The target was a bacterial DUF1883 domain-containing protein.

Target sequence: MNFIHFDLGQCQSGAVVEITLSAGAHVRLLDSSNFSSYRNGRNCHFIGGLARRTPVRLQIPQSGHWHVAVDMQGLRGSVRAGVRMLS

Starting nanobody, numbered sequentially along the chain: EVQLVESGGGLVQAGGSLRLSCAASGFGNRIPMVTWYRQAPGKEREWVAAIDRRSDTQYADSVKGRFTISRDNSKNTVYLQMNSLKPEDTAVYYCNVLAPIKRGGFYGYWGQGTQVTVSS

Predicted complex (target, then binder):
């Protein structure tokens, strides 16, 4: 499955990632283990969900290496996305 | 605090029907968009359907014509009516909400999931 990937690197607990979208898309915040599973089409847990409005702000729940994936699973069309860390 | 609780899963024969519920609490007077996902063993979590606060619906192609999502705002509950069930619909079904937060933007919430098993 095609997806847009943002590697956030090491993040502190409580940091907030802001995701901007040009269209409705699935926004998934994943730690490295879950991102590896996601990329390989395997069972994973992610924070986020289907977003139709932007920006989407998601909080990092614990310190670690985090990723954002944006995909169009089951949706038609395309999306452009941007990510920034707040504060 | 915010909670999402799925119910209504079970074992059903192919061709049968089930109705799933997603009861939402802690969102105040109006649930924003509610989305159903499902996850079969060893597979990625797959989007199924969505309903926004205006009751506009959207479905994944694999379930169009068989599944119907609806909402009852008086009970803060969203339903997924699943008809003509197939063995490939076997999965844990999760509801998800992106809710507005005070800082602007949204925060995502998941329920615990409800198992649907479709036997041939």

All structures and binding outcomes here were computed, not measured.

## Mutant 1: T35I

With T35I, predicted binding suffered. Thr35, in the binder's CDR1, had rested against the target's Leu50, but the mutant could not be placed reliably on the target. Isoleucine's extra bulk or missing hydroxyl may have been responsible. The starting design stayed.

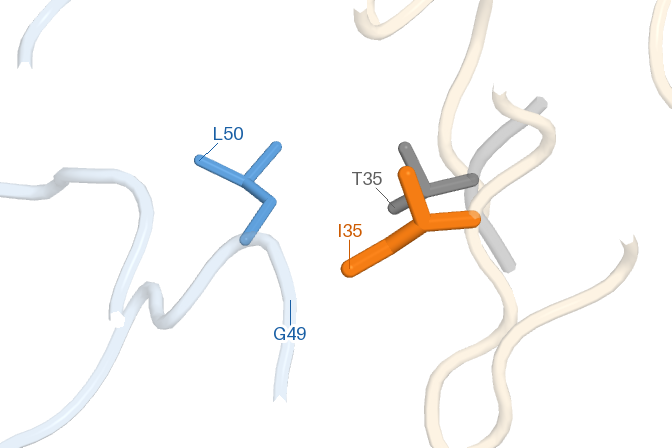
T35I beside target Gly49 and Leu50, with the old side chain gray, the new one orange and target residues blue. In every panel, a dashed line is a polar contact in that particular model; the text follows the consensus of the predictions, so the two can differ.

## Mutant 2: G104Q

G104Q yielded a looser predicted binder. Gly104, in CDR3, had only grazed the target's Arg57, and with glutamine no dependable arrangement emerged. So faint a contact did little to explain the loss.

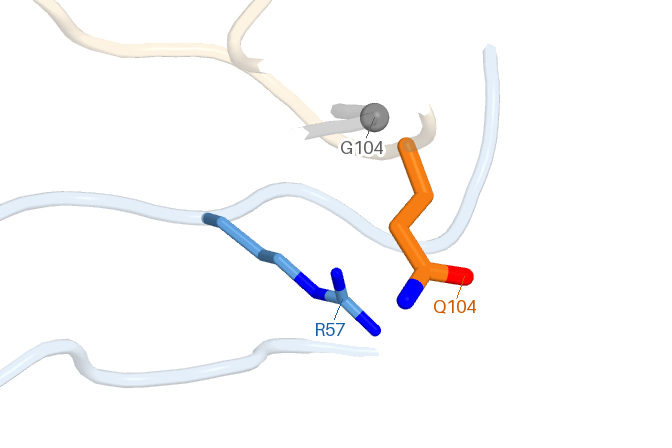
G104Q near target Arg57.

## Mutant 3: Y59N and L98G

The Y59N and L98G mutant performed worse in the predictions than the best design so far, and its placement was uncertain. CDR2's Tyr59 had made no consistent contact, whereas CDR3's Leu98 had covered the target's Gly48 and Ala51. Losing that hydrophobic cover was a plausible cause, although the swaps came together.

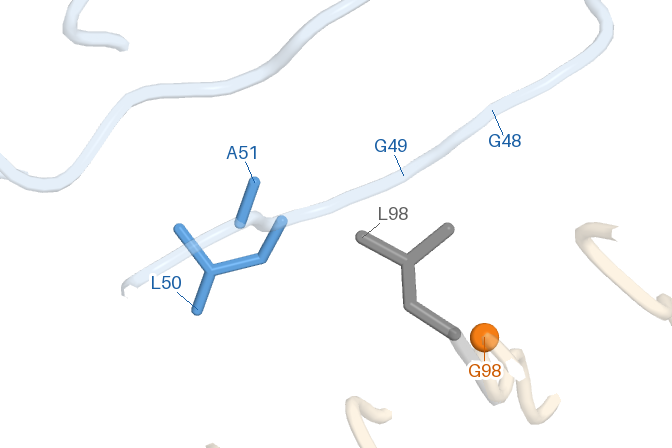
L98G overlaid on the earlier pose, with target Gly48, Gly49, Leu50 and Ala51.

## Mutant 4: T35L and F106Q

Carrying T35L and F106Q, the binder matched the best design so far in predicted strength, but sat differently. Its residue 35 left target Leu50 for Gln73. CDR3's Phe106 had brushed target Arg57 and Leu58, while Gln106 lay against target Phe46, their backbones hydrogen-bonded. Binder Gly104 and Trp110 gained hydrogen bonds, and binder Trp47 lost target Leu75. These changes apparently balanced out, and neither swap was kept.

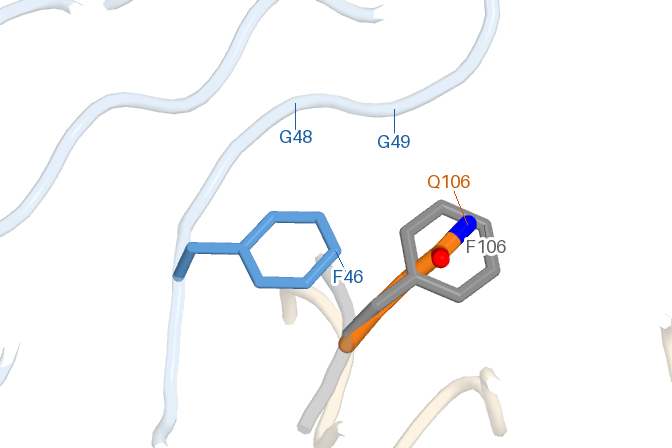
F106Q with target Phe46, Gly48 and Gly49, the old binder overlaid on the new pose.

## Mutant 5: D52A and Y107W

With D52A and Y107W, predicted binding was essentially unaffected. In CDR2, alanine removed Asp52's salt bridge to target Arg52. In CDR3, Tyr107 had skimmed target Gln59, while the larger tryptophan spread across Ile47, Gln59 and Pro61. Added packing may have offset the lost charge pair. Neither swap was retained.

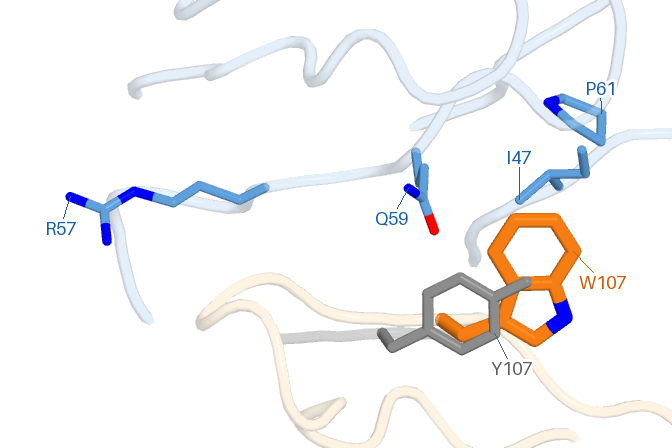
Y107W with target Ile47, Arg57, Gln59 and Pro61.

## Mutant 6: G104L

Applied to the starting design, G104L yielded a tighter predicted binder and was carried forward. Leucine added only a glancing contact with target Val16 to the one with Arg57, but binder Phe106 now settled against target Val56. Since glutamine had hurt here, the benefit perhaps came from a hydrophobic side chain repositioning the loop.

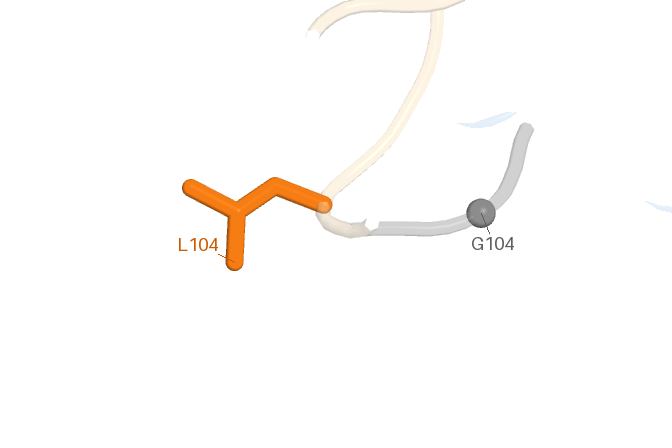
G104L, the old binder overlaid on the new pose, with no target residue close enough to draw.

## Mutant 7: F106G

The F106G mutant was predicted to perform far worse than the best design so far. Binder Phe106 had leaned on target Val56 and shared a backbone hydrogen bond with target Arg57. Glycine left no trustworthy pose, suggesting that a side chain helped hold this stretch against the target's strand.

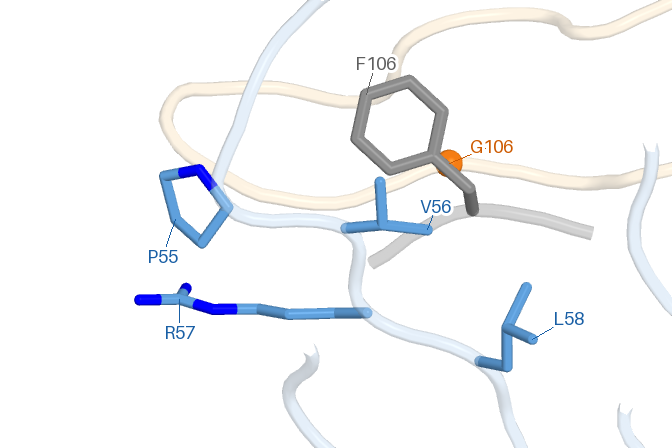
F106G overlaid on the earlier pose, with target Pro55 through Leu58.

## Mutant 8: F106W

Carrying F106W, the binder formed a weaker predicted interaction than the best design so far. Tryptophan preserved the backbone bond to target Arg57 but lay against Arg53 instead of Val56. The larger ring may have fitted poorly beside that valine.

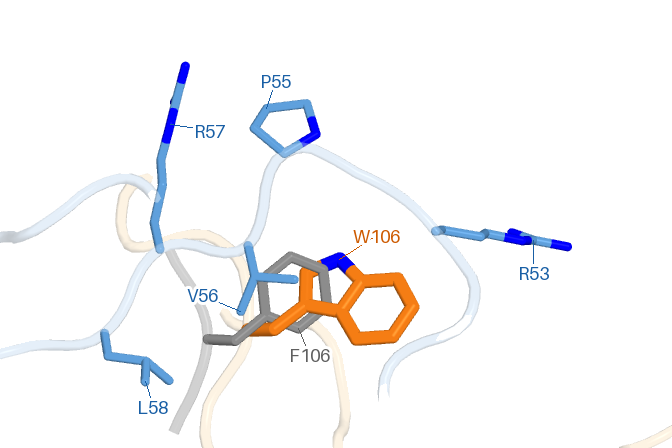
F106W with target Arg53 and Pro55 through Leu58.

## Mutant 9: Q58K

As for Q58K, predicted binding suffered badly. CDR2's Gln58 had been hydrogen-bonded to target Arg52, and with lysine the complex became uncertain. A likely reason was repulsion, since a neutral partner for the arginine had turned into another positive charge.

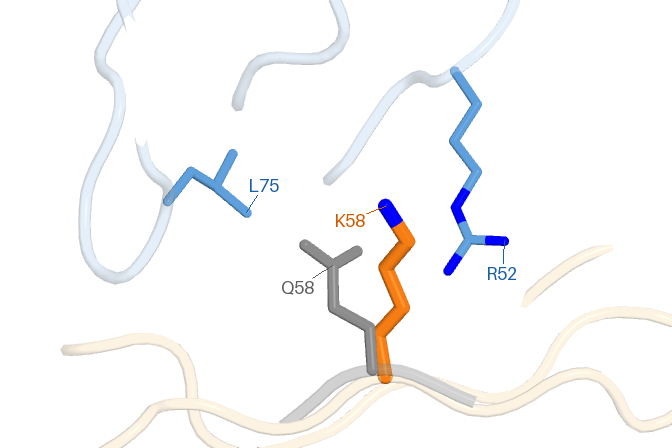
Q58K with target Arg52 and Leu75.

## Mutant 10: L98S

L98S yielded a far looser predicted binder, with no reliable placement. Small, polar serine presumably could not replace leucine's cover over target Gly48 and Ala51. This time the swap stood alone, supporting the earlier suspicion that binder Leu98 mattered.

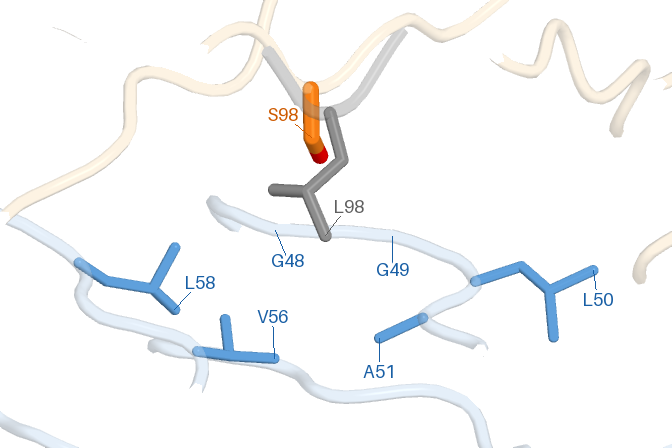
L98S overlaid on the earlier pose, with target Gly48 through Ala51, Val56 and Leu58.

## Mutant 11: F106V

The F106V mutant fared far worse in the predictions than the best design so far. The contacts with target Val56 and Arg57 gave way to an unresolved pose. Hydrophobicity alone seemed insufficient: valine, short and branched near the backbone, may have lacked the reach.

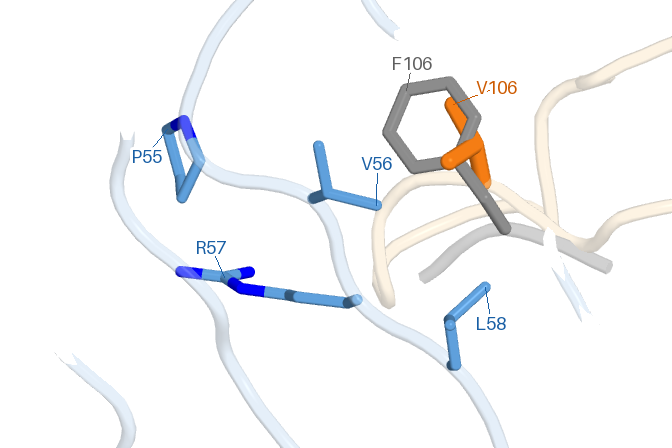
F106V with target Pro55 through Leu58.

## Mutant 12: G105K

With G105K, the binder's modelled interaction was far weaker than that of the best design so far. CDR3's Gly105 had lightly touched target Arg57, and the mutant found no convincing position. Lysine may have repelled that arginine, or the loop may have needed glycine's flexibility.

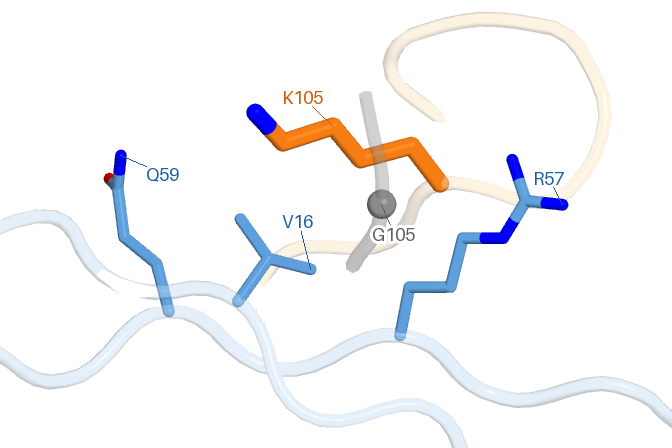
G105K overlaid on the earlier pose, with target Val16, Arg57 and Gln59.

## Mutant 13: M33Y

With M33Y, predicted binding fell sharply. CDR1's Met33 had nestled against target Leu50 and Arg52, whereas the tyrosine mutant could not be positioned with confidence. A rigid ring perhaps crowded a space that flexible methionine could fit.

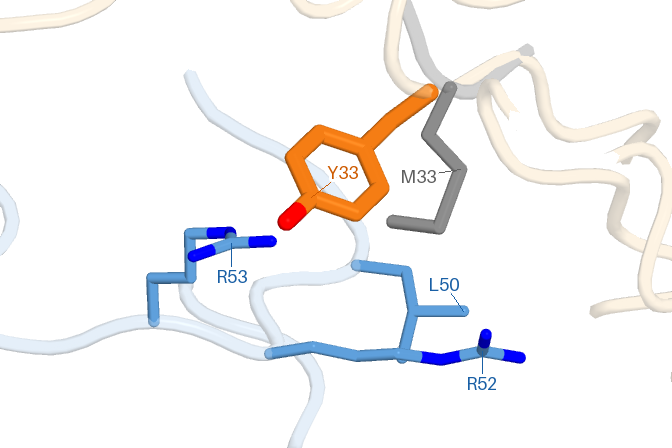
M33Y overlaid on the earlier pose, with target Leu50, Arg52 and Arg53.

## Mutant 14: A50D

A50D yielded a tighter predicted binder and joined G104L in the best design so far. CDR2's Ala50 had scarcely reached target Leu50 and Arg52. Aspartate pressed against the leucine and formed a salt bridge with the arginine, while binder Thr35 and Gln58 gained packing against those two residues, respectively. The charge pairing apparently helped outweigh contacts lost by framework Tyr37, Glu44 and Arg45.

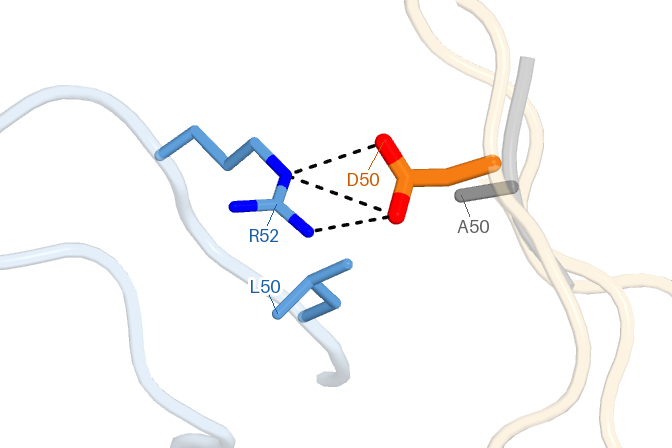
A50D with target Leu50 and Arg52.

## Mutant 15: Y107V

The Y107V mutant was predicted to bind less well than the best design so far. Binder Tyr107 had by now been resting on target Ile47, but valine merely grazed target Arg57. Binder Arg45 and Phe106 regained contacts with target Gln73 and Val56, seemingly too little compensation, and the swap was dropped.

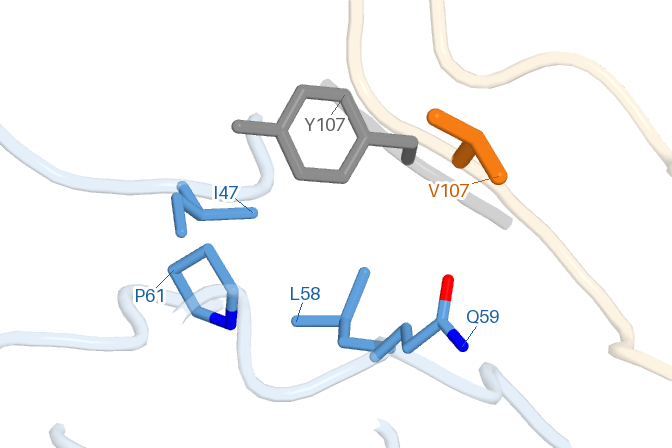
Y107V with target Ile47, Leu58, Gln59 and Pro61.

## Mutant 16: F106L and Y107S

Carrying F106L and Y107S, the binder formed a stronger predicted interaction than the best design so far, and both swaps were kept. Leu106 preserved the backbone bond to target Arg57, Ser107 retained only a trace of tyrosine's contact with target Ile47, and binder Asp50 gained packing against target Arg52. These contacts did not clearly explain the gain, and neither swap could be credited alone.

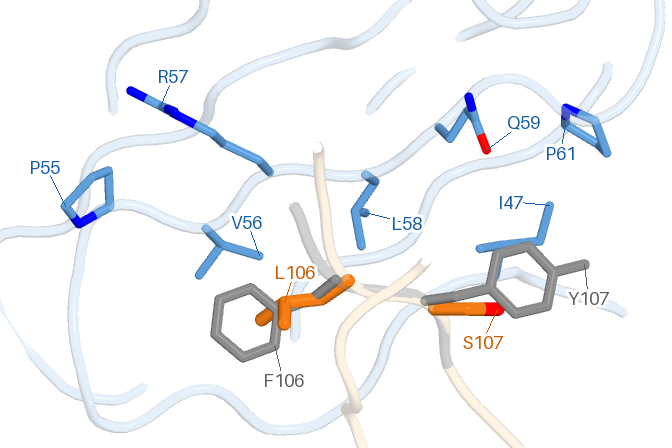
F106L and Y107S with target Ile47, Pro55 through Gln59, and Pro61.

## The overall best design

That last mutant, combining A50D, G104L, F106L and Y107S, was the overall best. Its predicted binding was far better than the starting design's, although confidence in the interface was moderate.

Final sequence: EVQLVESGGGLVQAGGSLRLSCAASGFGNRIPMVTWYRQAPGKEREWVADIDRRSDTQYADSVKGRFTISRDNSKNTVYLQMNSLKPEDTAVYYCNVLAPIKRLGLSGYWGQGTQVTVSS

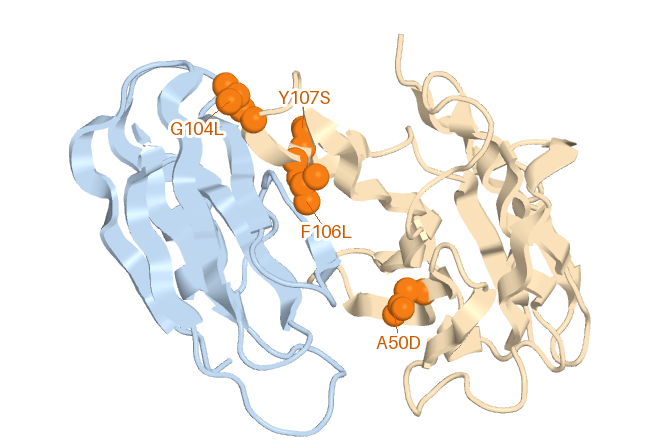
The final complex, with the target pale blue, the binder pale orange and side chains changed from the start as orange spheres.

So what did the predictions favor? Around target Leu50 and Arg52, they favored flexible Met33, small Thr35, acidic Asp50 and neutral Gln58 on the binder. Over target Gly48, Gly49 and Ala51, they favored hydrophobic Leu98. Along the target strand bearing Arg57, they favored leucine at binder position 104, glycine at 105, and a backbone hydrogen bond from 106, held by phenylalanine or, alongside Ser107, leucine.

The binder's aromatic Tyr37, Trp47 and Trp110 carried much of the remaining interface, between them meeting target His26, Phe46, Leu50 and Leu75. Its polar Gln39 and Asn96 added hydrogen bonds, and its Asp61 paired with target Arg76, though none of these positions was varied.

The predictions argued against giving the binder lysine near target Arg52 or Arg57, tyrosine at 33, isoleucine at 35, a small residue at 98, glutamine at 104, valine at 107, or glycine, valine or tryptophan at 106.